Student: The target is a serine/threonine protein kinase from Amycolatopsis, possibly a single domain of it: MENRTVYRAEDGEHVGYVVPAPDTRWQALTVFGYPLGGPAAFDDSVALLEAEGLAVLAERWSVKHGEDWVTCRLVETSPEAVVVQINDFGAEDFGKNLRLERPGPDVLKRV

The starting binder is a nanobody: EVQLVESGGGLVQPGGSLRLSCAASGFRFSLSAFSWVRQAPGKGLEWIGRIDLYGDTLYNPSLKSLVTISRDNSKNTLYLQMNSLRAEDTATYYCAKERPFVADGENLENLRYWGQGTTVTVSS

Predicted complex (target, then binder):
């Protein structure tokens, strides 16, 4: 089984992927491969991406930067990477962009 | 279906100002980024600038002092303010929808959805 690209019906935008998971479930992934929700039935994971796949990218995120988690926003995505901009007023690197290759929840998480 | 409709074009005197509008429908405007592009008669397309979903702008350096892009998410409308207009600013002006989170709007091949354009003529 292989991943499947999901497009939103209303505007044809790429909203992410669903990939096989254990027990005949499917994991929704964002356009940069980040898990969205838990494994679910195929139609449920597709519906999640159509409903939330782009909107979650516009939320507040945090990135592990050194030993700390700092607030950031997403500025660029591709299948293999995401660029975040640190927007934590207390952070040393406020305003700087970081490129993260296939970040997991141990590096990048929603706030 | 995605629709973009430019308006506000017309005849303006040199040194004048003009604000163009782009009314959008058929998609979630607040989650989208947009570009303005123009084409002078007999010339190629010239990228003017872009605005992302956060309201941050990037401009063609040659036009940066003459233009301002803004958006109003409550009206699903994109704006292009132009000041100190010159005859060489005579063109058809287009708005175009980008994918969100793609910082390559100046590459015109990445602009999938375009409006029909509005014509600006700068003449005495």
């Amino acid at each position: 089984m292989e991943n499947r690209t999901v497009y939103r019906a209303e505007d044809g935008e790429h909203v992410g992927y669903v990939v096989p998971a254990p027990d005949t479930r499917w994991q929704a992934l964002t356009v940069f491969g980040y898990p969205l929700g838990g494994p679910a039935a195929f139609d449920d994971s597709v519906a999640l991406l159509e409903a939330e796949g782009l909107a979650v990218l516009a939320e507040r995120w945090s990135v592990k930067h050194g030993e700390d988690w700092v607030t950031c926003r997403l500025v660029e995505t591709s299948p293999e990477a995401v660029v975040v901009q640190i927007n934590d007023f207390g952070a040393e690197d406020f305003g700087k962009n970081l490129r993260l290759e296939r970040p997991g929840p141990d590096v990048l998480k929603r706030v | 279906e995605v629709q973009l409709v430019e308006s506000g074009g017309g005849l303006v005197q040199p040194g004048g100002s003009l604000r163009l509008s782009c009314a959008a429908s058929g998609f979630r405007f607040s989650l989208s980024a947009f570009s303005w592009v123009r084409q002078a008669p007999g010339k190629g397309l010239e990228w003017i600038g872009r605005i992302d979903l956060y309201g941050d702008t990037l401009y063609n350096p040659s036009l940066k002092s003459l233009v301002t892009i803004s958006r109003d998410n409550s009206k699903n409308t994109l704006y292009l303010q132009m000041n100190s207009l010159r005859a060489e600013d005579t063109a058809t002006y287009y708005c175009a929808k980008e994918r969100p989170f793609v910082a390559d709007g100046e590459n015109l091949e990445n602009l999938r959805y375009w409006g029909q354009g509005t014509t600006v003529t700068v003449s005495s």

Where do they meet?

Tutor: All structures and outcomes here are predicted by a model rather than measured. Numbering runs sequentially along each chain, without an antibody scheme. The target offers a largely acidic loop including Glu10, Asp11 and Glu13, a hydrophobic helical patch of Leu54, Ala55, Leu57 and Ala58, and a strand from Arg73 to Thr77. Every swap is in the binder, and each mutant is compared with the template, the best design so far.

Student: Is binding preserved in the L53K mutant?

Tutor: No, it's predicted to be greatly reduced. Binder Leu53, in CDR2, only grazes target Ala58, yet with lysine the nanobody has no reliable placement. A charge may be unwelcome beside the hydrophobic helix. The starting design remains the template.

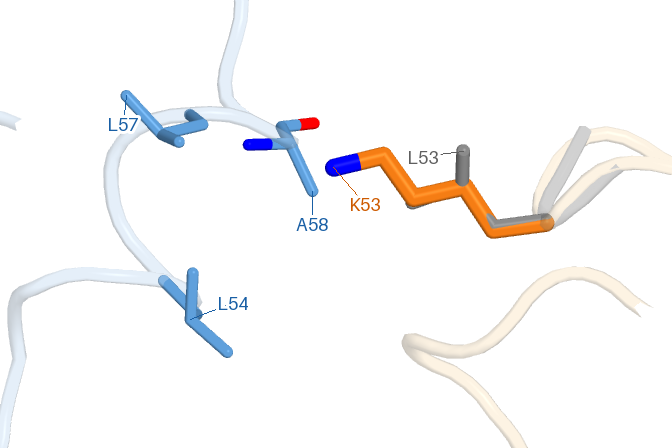
L53K laid onto the earlier design's pose, with the old side chain gray, the new one orange, and target Leu54, Leu57 and Ala58 blue. Dashes in these pictures mark polar contacts in a single prediction; a bond that most other predictions lack is treated as absent in the text.

Student: Is the effect of L58K on affinity positive, negative, or null?

Tutor: Positive, by prediction. Neither leucine nor lysine at this CDR2 position keeps contact with the target, and binder Leu31 loses its packing against target Leu54, so the contacts don't explain the gain. L58K joins the template.

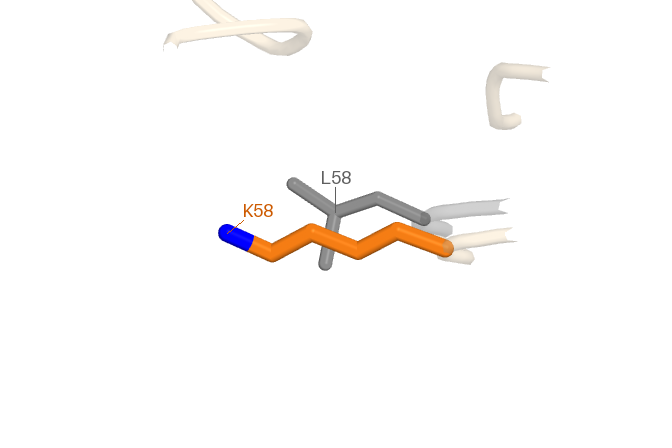
L58K, with no target residue close enough to be drawn.

Student: Is Y54W/P100N harmful or helpful?

Tutor: Very harmful, the model suggests. In the template, CDR2 Tyr54 rests against target Arg73 and hydrogen-bonds to the backbone of target Leu74, while CDR3 Pro100 sits against target Glu13 and Leu54. The mutant finds no convincing orientation. Tryptophan lacks tyrosine's hydroxyl and asparagine lacks proline's rigid ring, so either swap could be responsible.

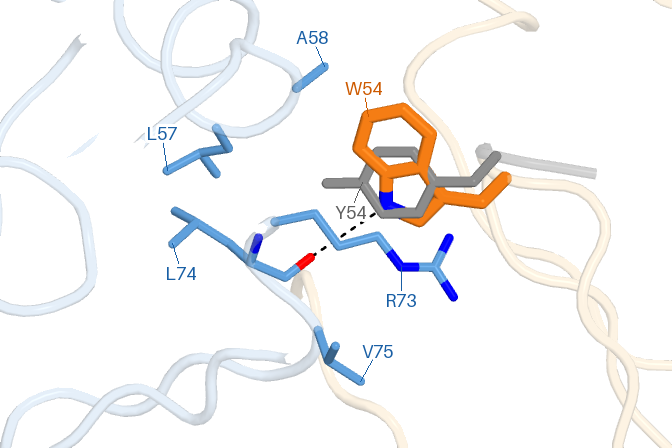
Y54W with target Leu57, Ala58, Arg73, Leu74 and Val75.

Student: Any binding penalty from F101V?

Tutor: Yes, a large predicted penalty. Binder Phe101, in CDR3, spans target Leu57 and the strand from Leu74 to Thr77, and its backbone hydrogen-bonds to that of Thr77. With valine, the complex becomes uncertain. Valine is hydrophobic too, but probably too short to bridge helix and strand.

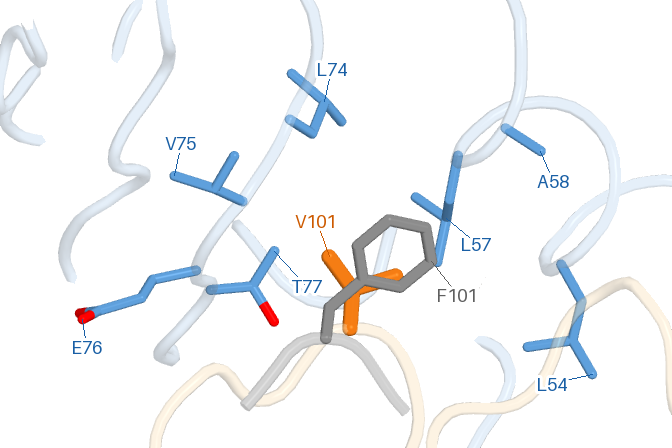
F101V with target Leu57, Ala58 and Leu74 through Thr77.

Student: What is the net effect on binding when the template takes R28K?

Tutor: Essentially none is predicted, so the template keeps Arg28. This CDR1 arginine forms a salt bridge with target Glu10 but lies near the like charge of target Arg8. Lysine gives up the bridge and only brushes Arg8. Perhaps the lost attraction and eased repulsion cancel.

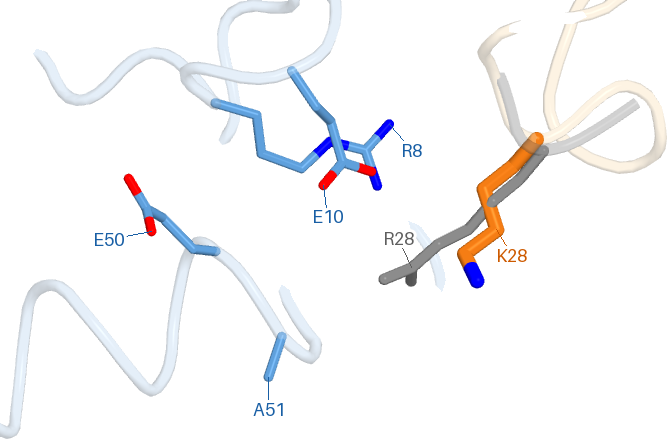
R28K with target Arg8, Glu10, Glu50 and Ala51.

Student: Does the R112Y mutant preserve binding?

Tutor: No, modelled binding is reduced. CDR3 Arg112 hydrogen-bonds to the backbone of target Gly12, whereas tyrosine bonds to target Glu13. Binder Arg28 also loses its bridge to target Glu10. A positive charge may suit this acidic loop better than a neutral ring.

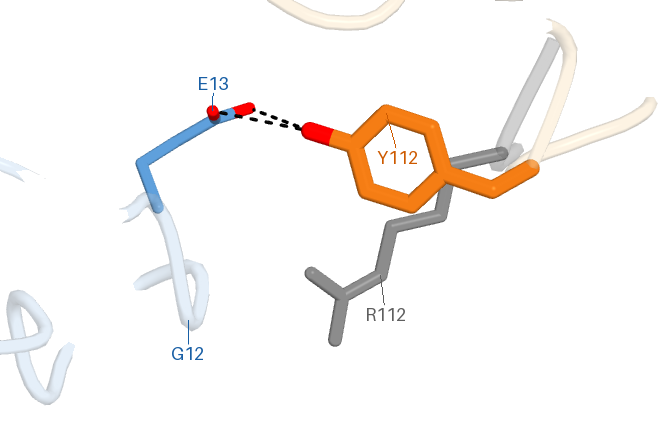
R112Y with target Gly12 and Glu13.

Student: Is P100L/R112D positive, negative, or null for affinity?

Tutor: Strongly negative in the prediction. The template has Pro100 against target Glu13 and Leu54, and Arg112 bonded to target Gly12, but the mutant cannot be placed with confidence. Leucine may loosen CDR3, and aspartate may repel the acidic loop. Their effects can't be separated here.

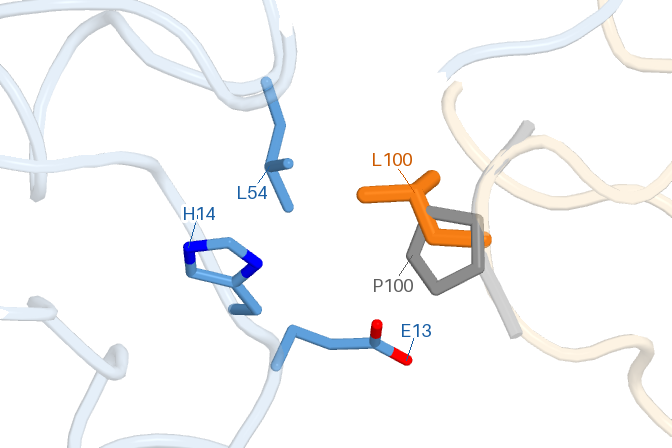
P100L with target Glu13, His14 and Leu54.

Student: Does R28Y harm or help?

Tutor: It harms predicted binding greatly. Binder Tyr28 lies against target Arg8 and forms no salt bridge with target Glu10. Lysine loses that bridge at no apparent cost, so the ring's bulk or the missing positive charge is a likelier cause, though the contacts don't settle it.

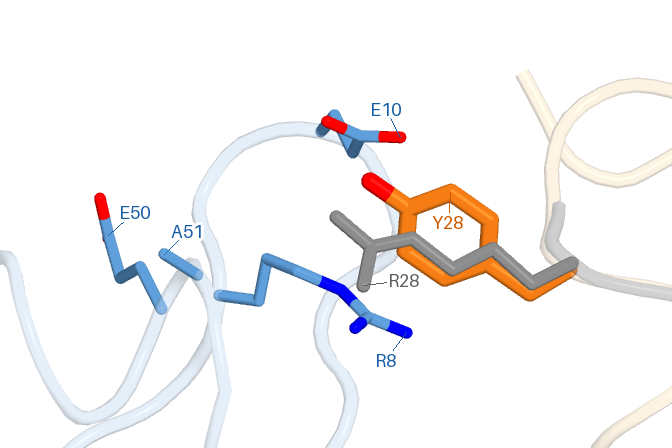
R28Y with target Arg8, Glu10, Glu50 and Ala51.

Student: Does D56Y carry a binding penalty?

Tutor: Yes, a penalty is expected. CDR2 Asp56 forms a salt bridge with target Arg73, while tyrosine finds no lasting contact. The bridge from binder Arg28 to target Glu10 goes too. This end of the strand seems to prefer a negative partner.

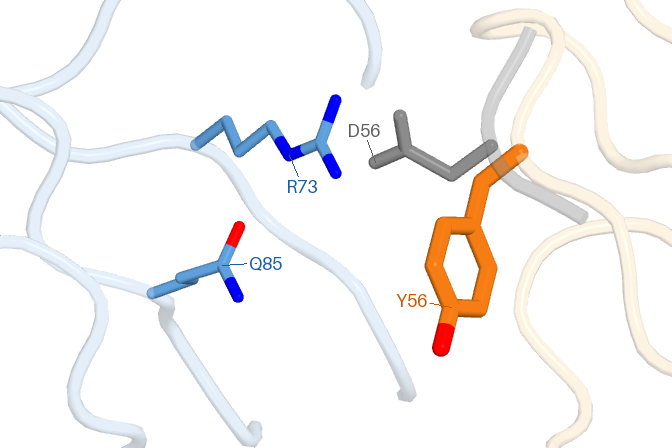
D56Y with target Arg73 and Gln85.

Student: What is the net effect of putting S32F into the template?

Tutor: A net gain in predicted binding. CDR1 Ser32 has no stable contact, whereas phenylalanine reaches target Glu13 and Leu54, and binder Leu31 regains Leu54. Meanwhile binder Phe27 leaves target Asp11, and binder Arg28 leaves target Arg8 and Glu10. Covering the edge of the hydrophobic patch plausibly outweighs those changes. The template is now S32F/L58K.

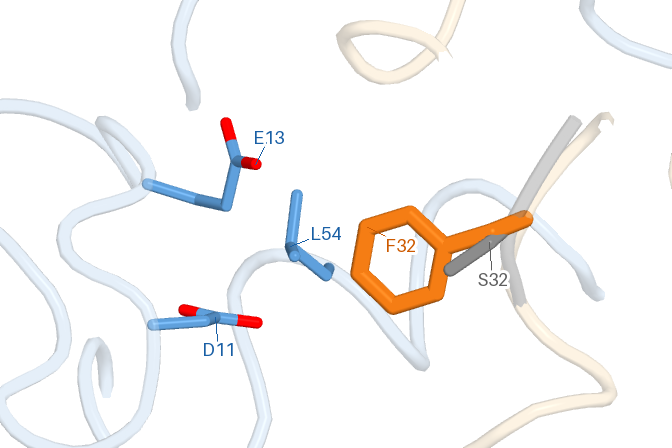
S32F with target Asp11, Glu13 and Leu54.

Student: Is binding preserved with A33G/A103S?

Tutor: Preserved and improved, according to the model. CDR3 Ala103 simply rests on target Glu76, while serine's hydroxyl hydrogen-bonds to it. CDR1 position 33 has no consistent contact either way. Binder Tyr54 adds packing on target Leu74, binder Phe101 trades target Val75 for Ala58, and binder Leu53 eases off that alanine. The hydrogen bond may help, but neither swap is tested alone. Both enter the template.

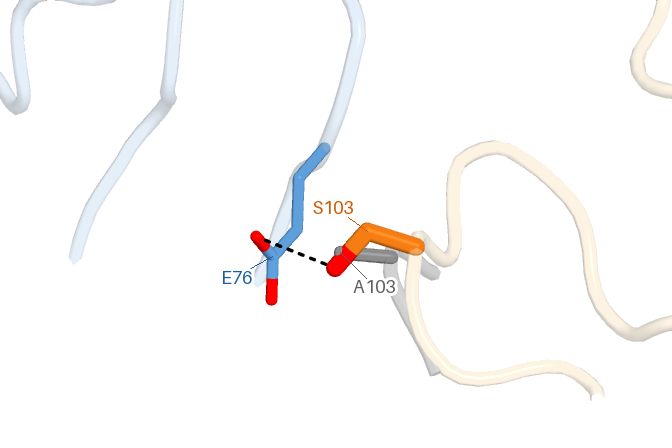
A103S with target Glu76.

Student: Is the effect of F32W/K97Q positive, negative, or null?

Tutor: Negative for computed affinity, by a wide margin. Binder Phe32 covers target Glu13 and Leu54, and CDR3 Lys97 forms salt bridges with target Asp11 and Glu13. No dependable complex emerges for the mutant. Tryptophan may be too bulky, glutamine cannot pair charges, and either could matter.

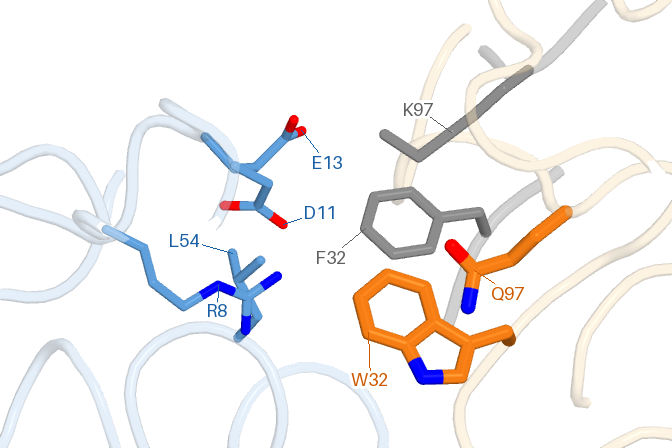
F32W/K97Q with target Arg8, Asp11, Glu13 and Leu54.

Student: Is P100K/R112K harmful or helpful?

Tutor: Severely harmful, going by the prediction. Binder Pro100 still lies against target Glu13 and Leu54, and binder Arg112 now forms a salt bridge with that glutamate. The mutant's placement is unresolved. R112K keeps the charge, which casts suspicion on losing proline, but doesn't prove it.

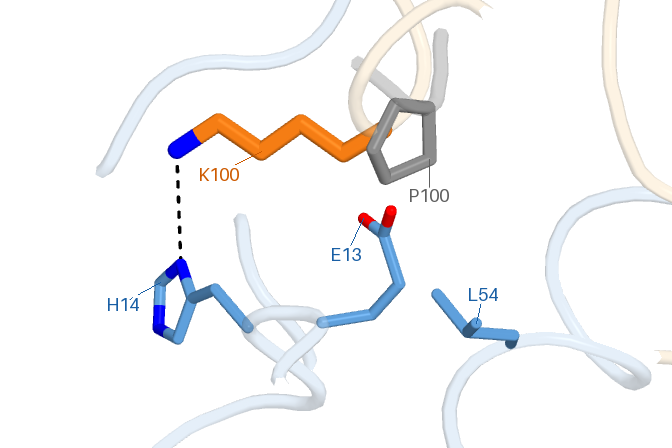
P100K with target Glu13, His14 and Leu54.

Student: Any penalty from L53Y/S103G?

Tutor: Yes, a heavy one in modelled binding. In the template, Leu53 skims target Ala58 and Ser103 bonds to target Glu76, while the mutant settles into no clear position. Tyrosine might crowd the helix, and glycine removes the hydroxyl and may make CDR3 more flexible. Neither can be singled out.

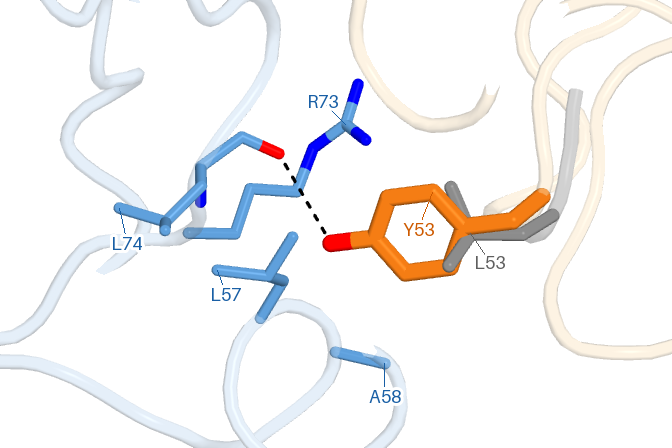
L53Y with target Leu57, Ala58, Arg73 and Leu74.

Student: What does L31R do to binding on balance?

Tutor: A large net loss is predicted. CDR1 Leu31 nestles against target Leu54 and Ala55, and arginine leaves no trustworthy arrangement to inspect. Burying a charge against these nonpolar side chains would probably be costly.

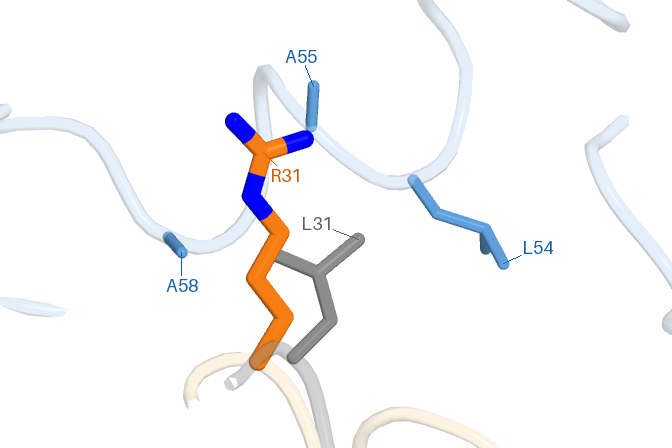
L31R with target Leu54, Ala55 and Ala58.

Student: Is binding preserved in the F101H mutant?

Tutor: No, it's expected to fall sharply. Binder His101 keeps most of phenylalanine's packing, exchanging target Ala58 for Val75, and retains the backbone bond to target Thr77. It even adds hydrogen bonds to the backbones of target Leu57 and Leu74, while binder Leu53 regains target Ala58. The contacts alone don't explain the drop. Possibly the new bonds fail to repay the cost of stripping water from a polar ring.

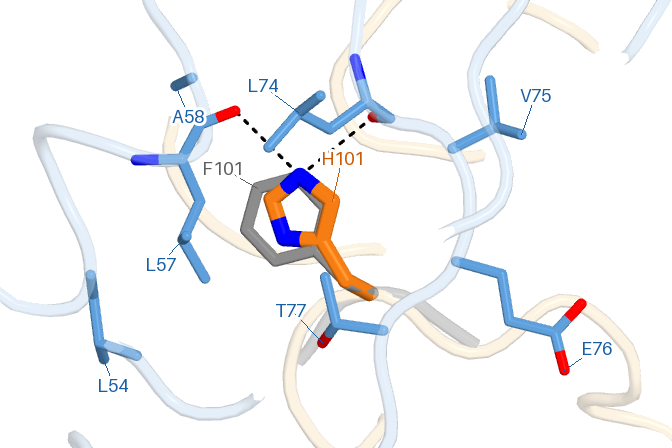
F101H with target Leu57, Ala58 and Leu74 through Thr77.

Student: Is R99K positive, negative, or null for affinity?

Tutor: About null, as computed. At this CDR3 position, arginine and lysine both make only glancing contact with target Glu13. The charge is conserved, which may be why little changes. The template keeps Arg99.

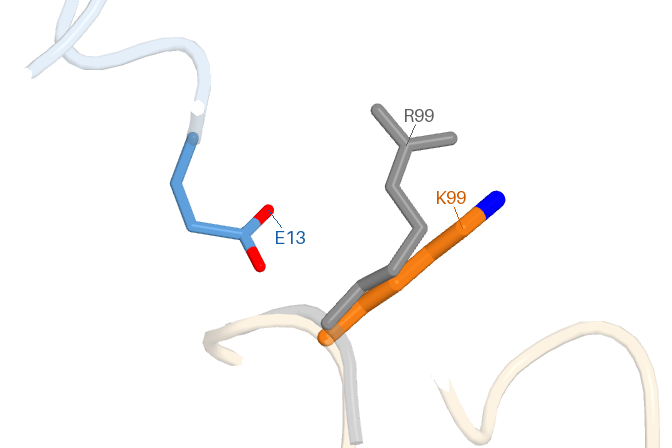
R99K with target Glu13.

Student: Does S103K harm or help?

Tutor: It harms predicted binding. Binder Lys103 leans on target Glu76, but loses serine's hydrogen bond and forms no salt bridge in its place. Opposite charges need suitable geometry, and lysine may be too long here.

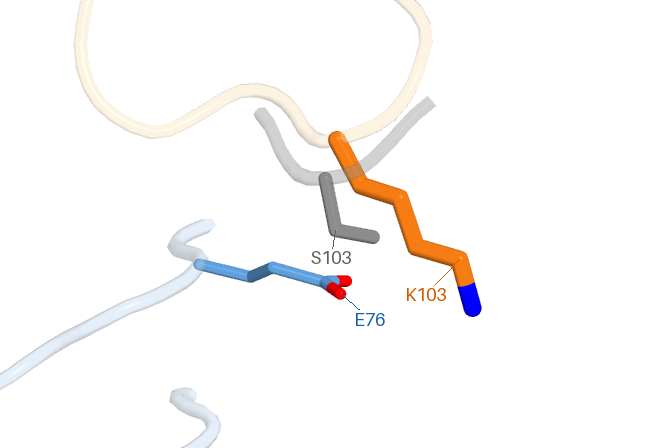
S103K with target Glu76.

Student: Which design comes out best overall?

Tutor: S32F/A33G/L58K/A103S, which has a confidently modelled interface and is predicted to bind far better than the start: EVQLVESGGGLVQPGGSLRLSCAASGFRFSLFGFSWVRQAPGKGLEWIGRIDLYGDTKYNPSLKSLVTISRDNSKNTLYLQMNSLRAEDTATYYCAKERPFVSDGENLENLRYWGQGTTVTVSS

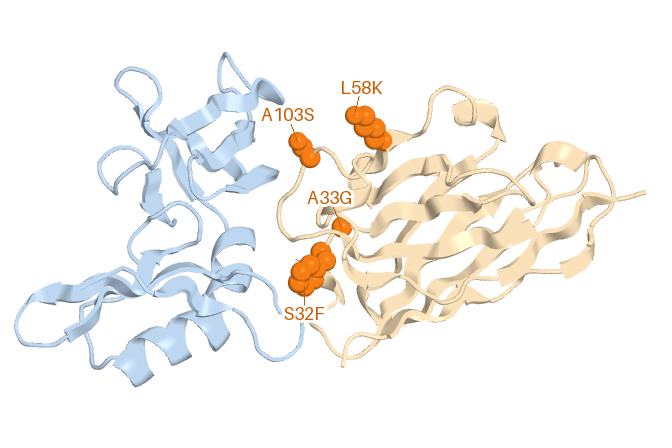
The whole final complex, with the target pale blue, the binder pale orange and the side chains changed by S32F/A33G/L58K/A103S as orange spheres.

Student: So what does this target want from a binder?

Tutor: The predictions favor a hydrophobic center with matched charges on either side. Binder Phe101 supplies a large nonpolar ring between the target's helix and strand, while binder Leu31, Phe32 and Pro100 gather around target Leu54.

At the target's acidic loop, they favor positive binder residues, Lys97 and Arg112, with binder Val2 and Tyr113 also meeting target Asp11. Along the strand, binder Asp56 pairs with target Arg73, binder Tyr54 offers a ring and a hydrogen bond, and the binder's small, polar Ser103 meets target Glu76. Binder Lys58 is favored without an evident contact, while Gly33 and Ser103 are supported only as a pair.

On the binder, the predictions argue against a positive charge at 31 or 53, a smaller or more polar side chain at 101, tyrosine at 28, 56 or 112, and lysine at 103. Replacing Tyr54, Lys97 or Pro100 also looks risky, though that evidence comes entirely from double swaps.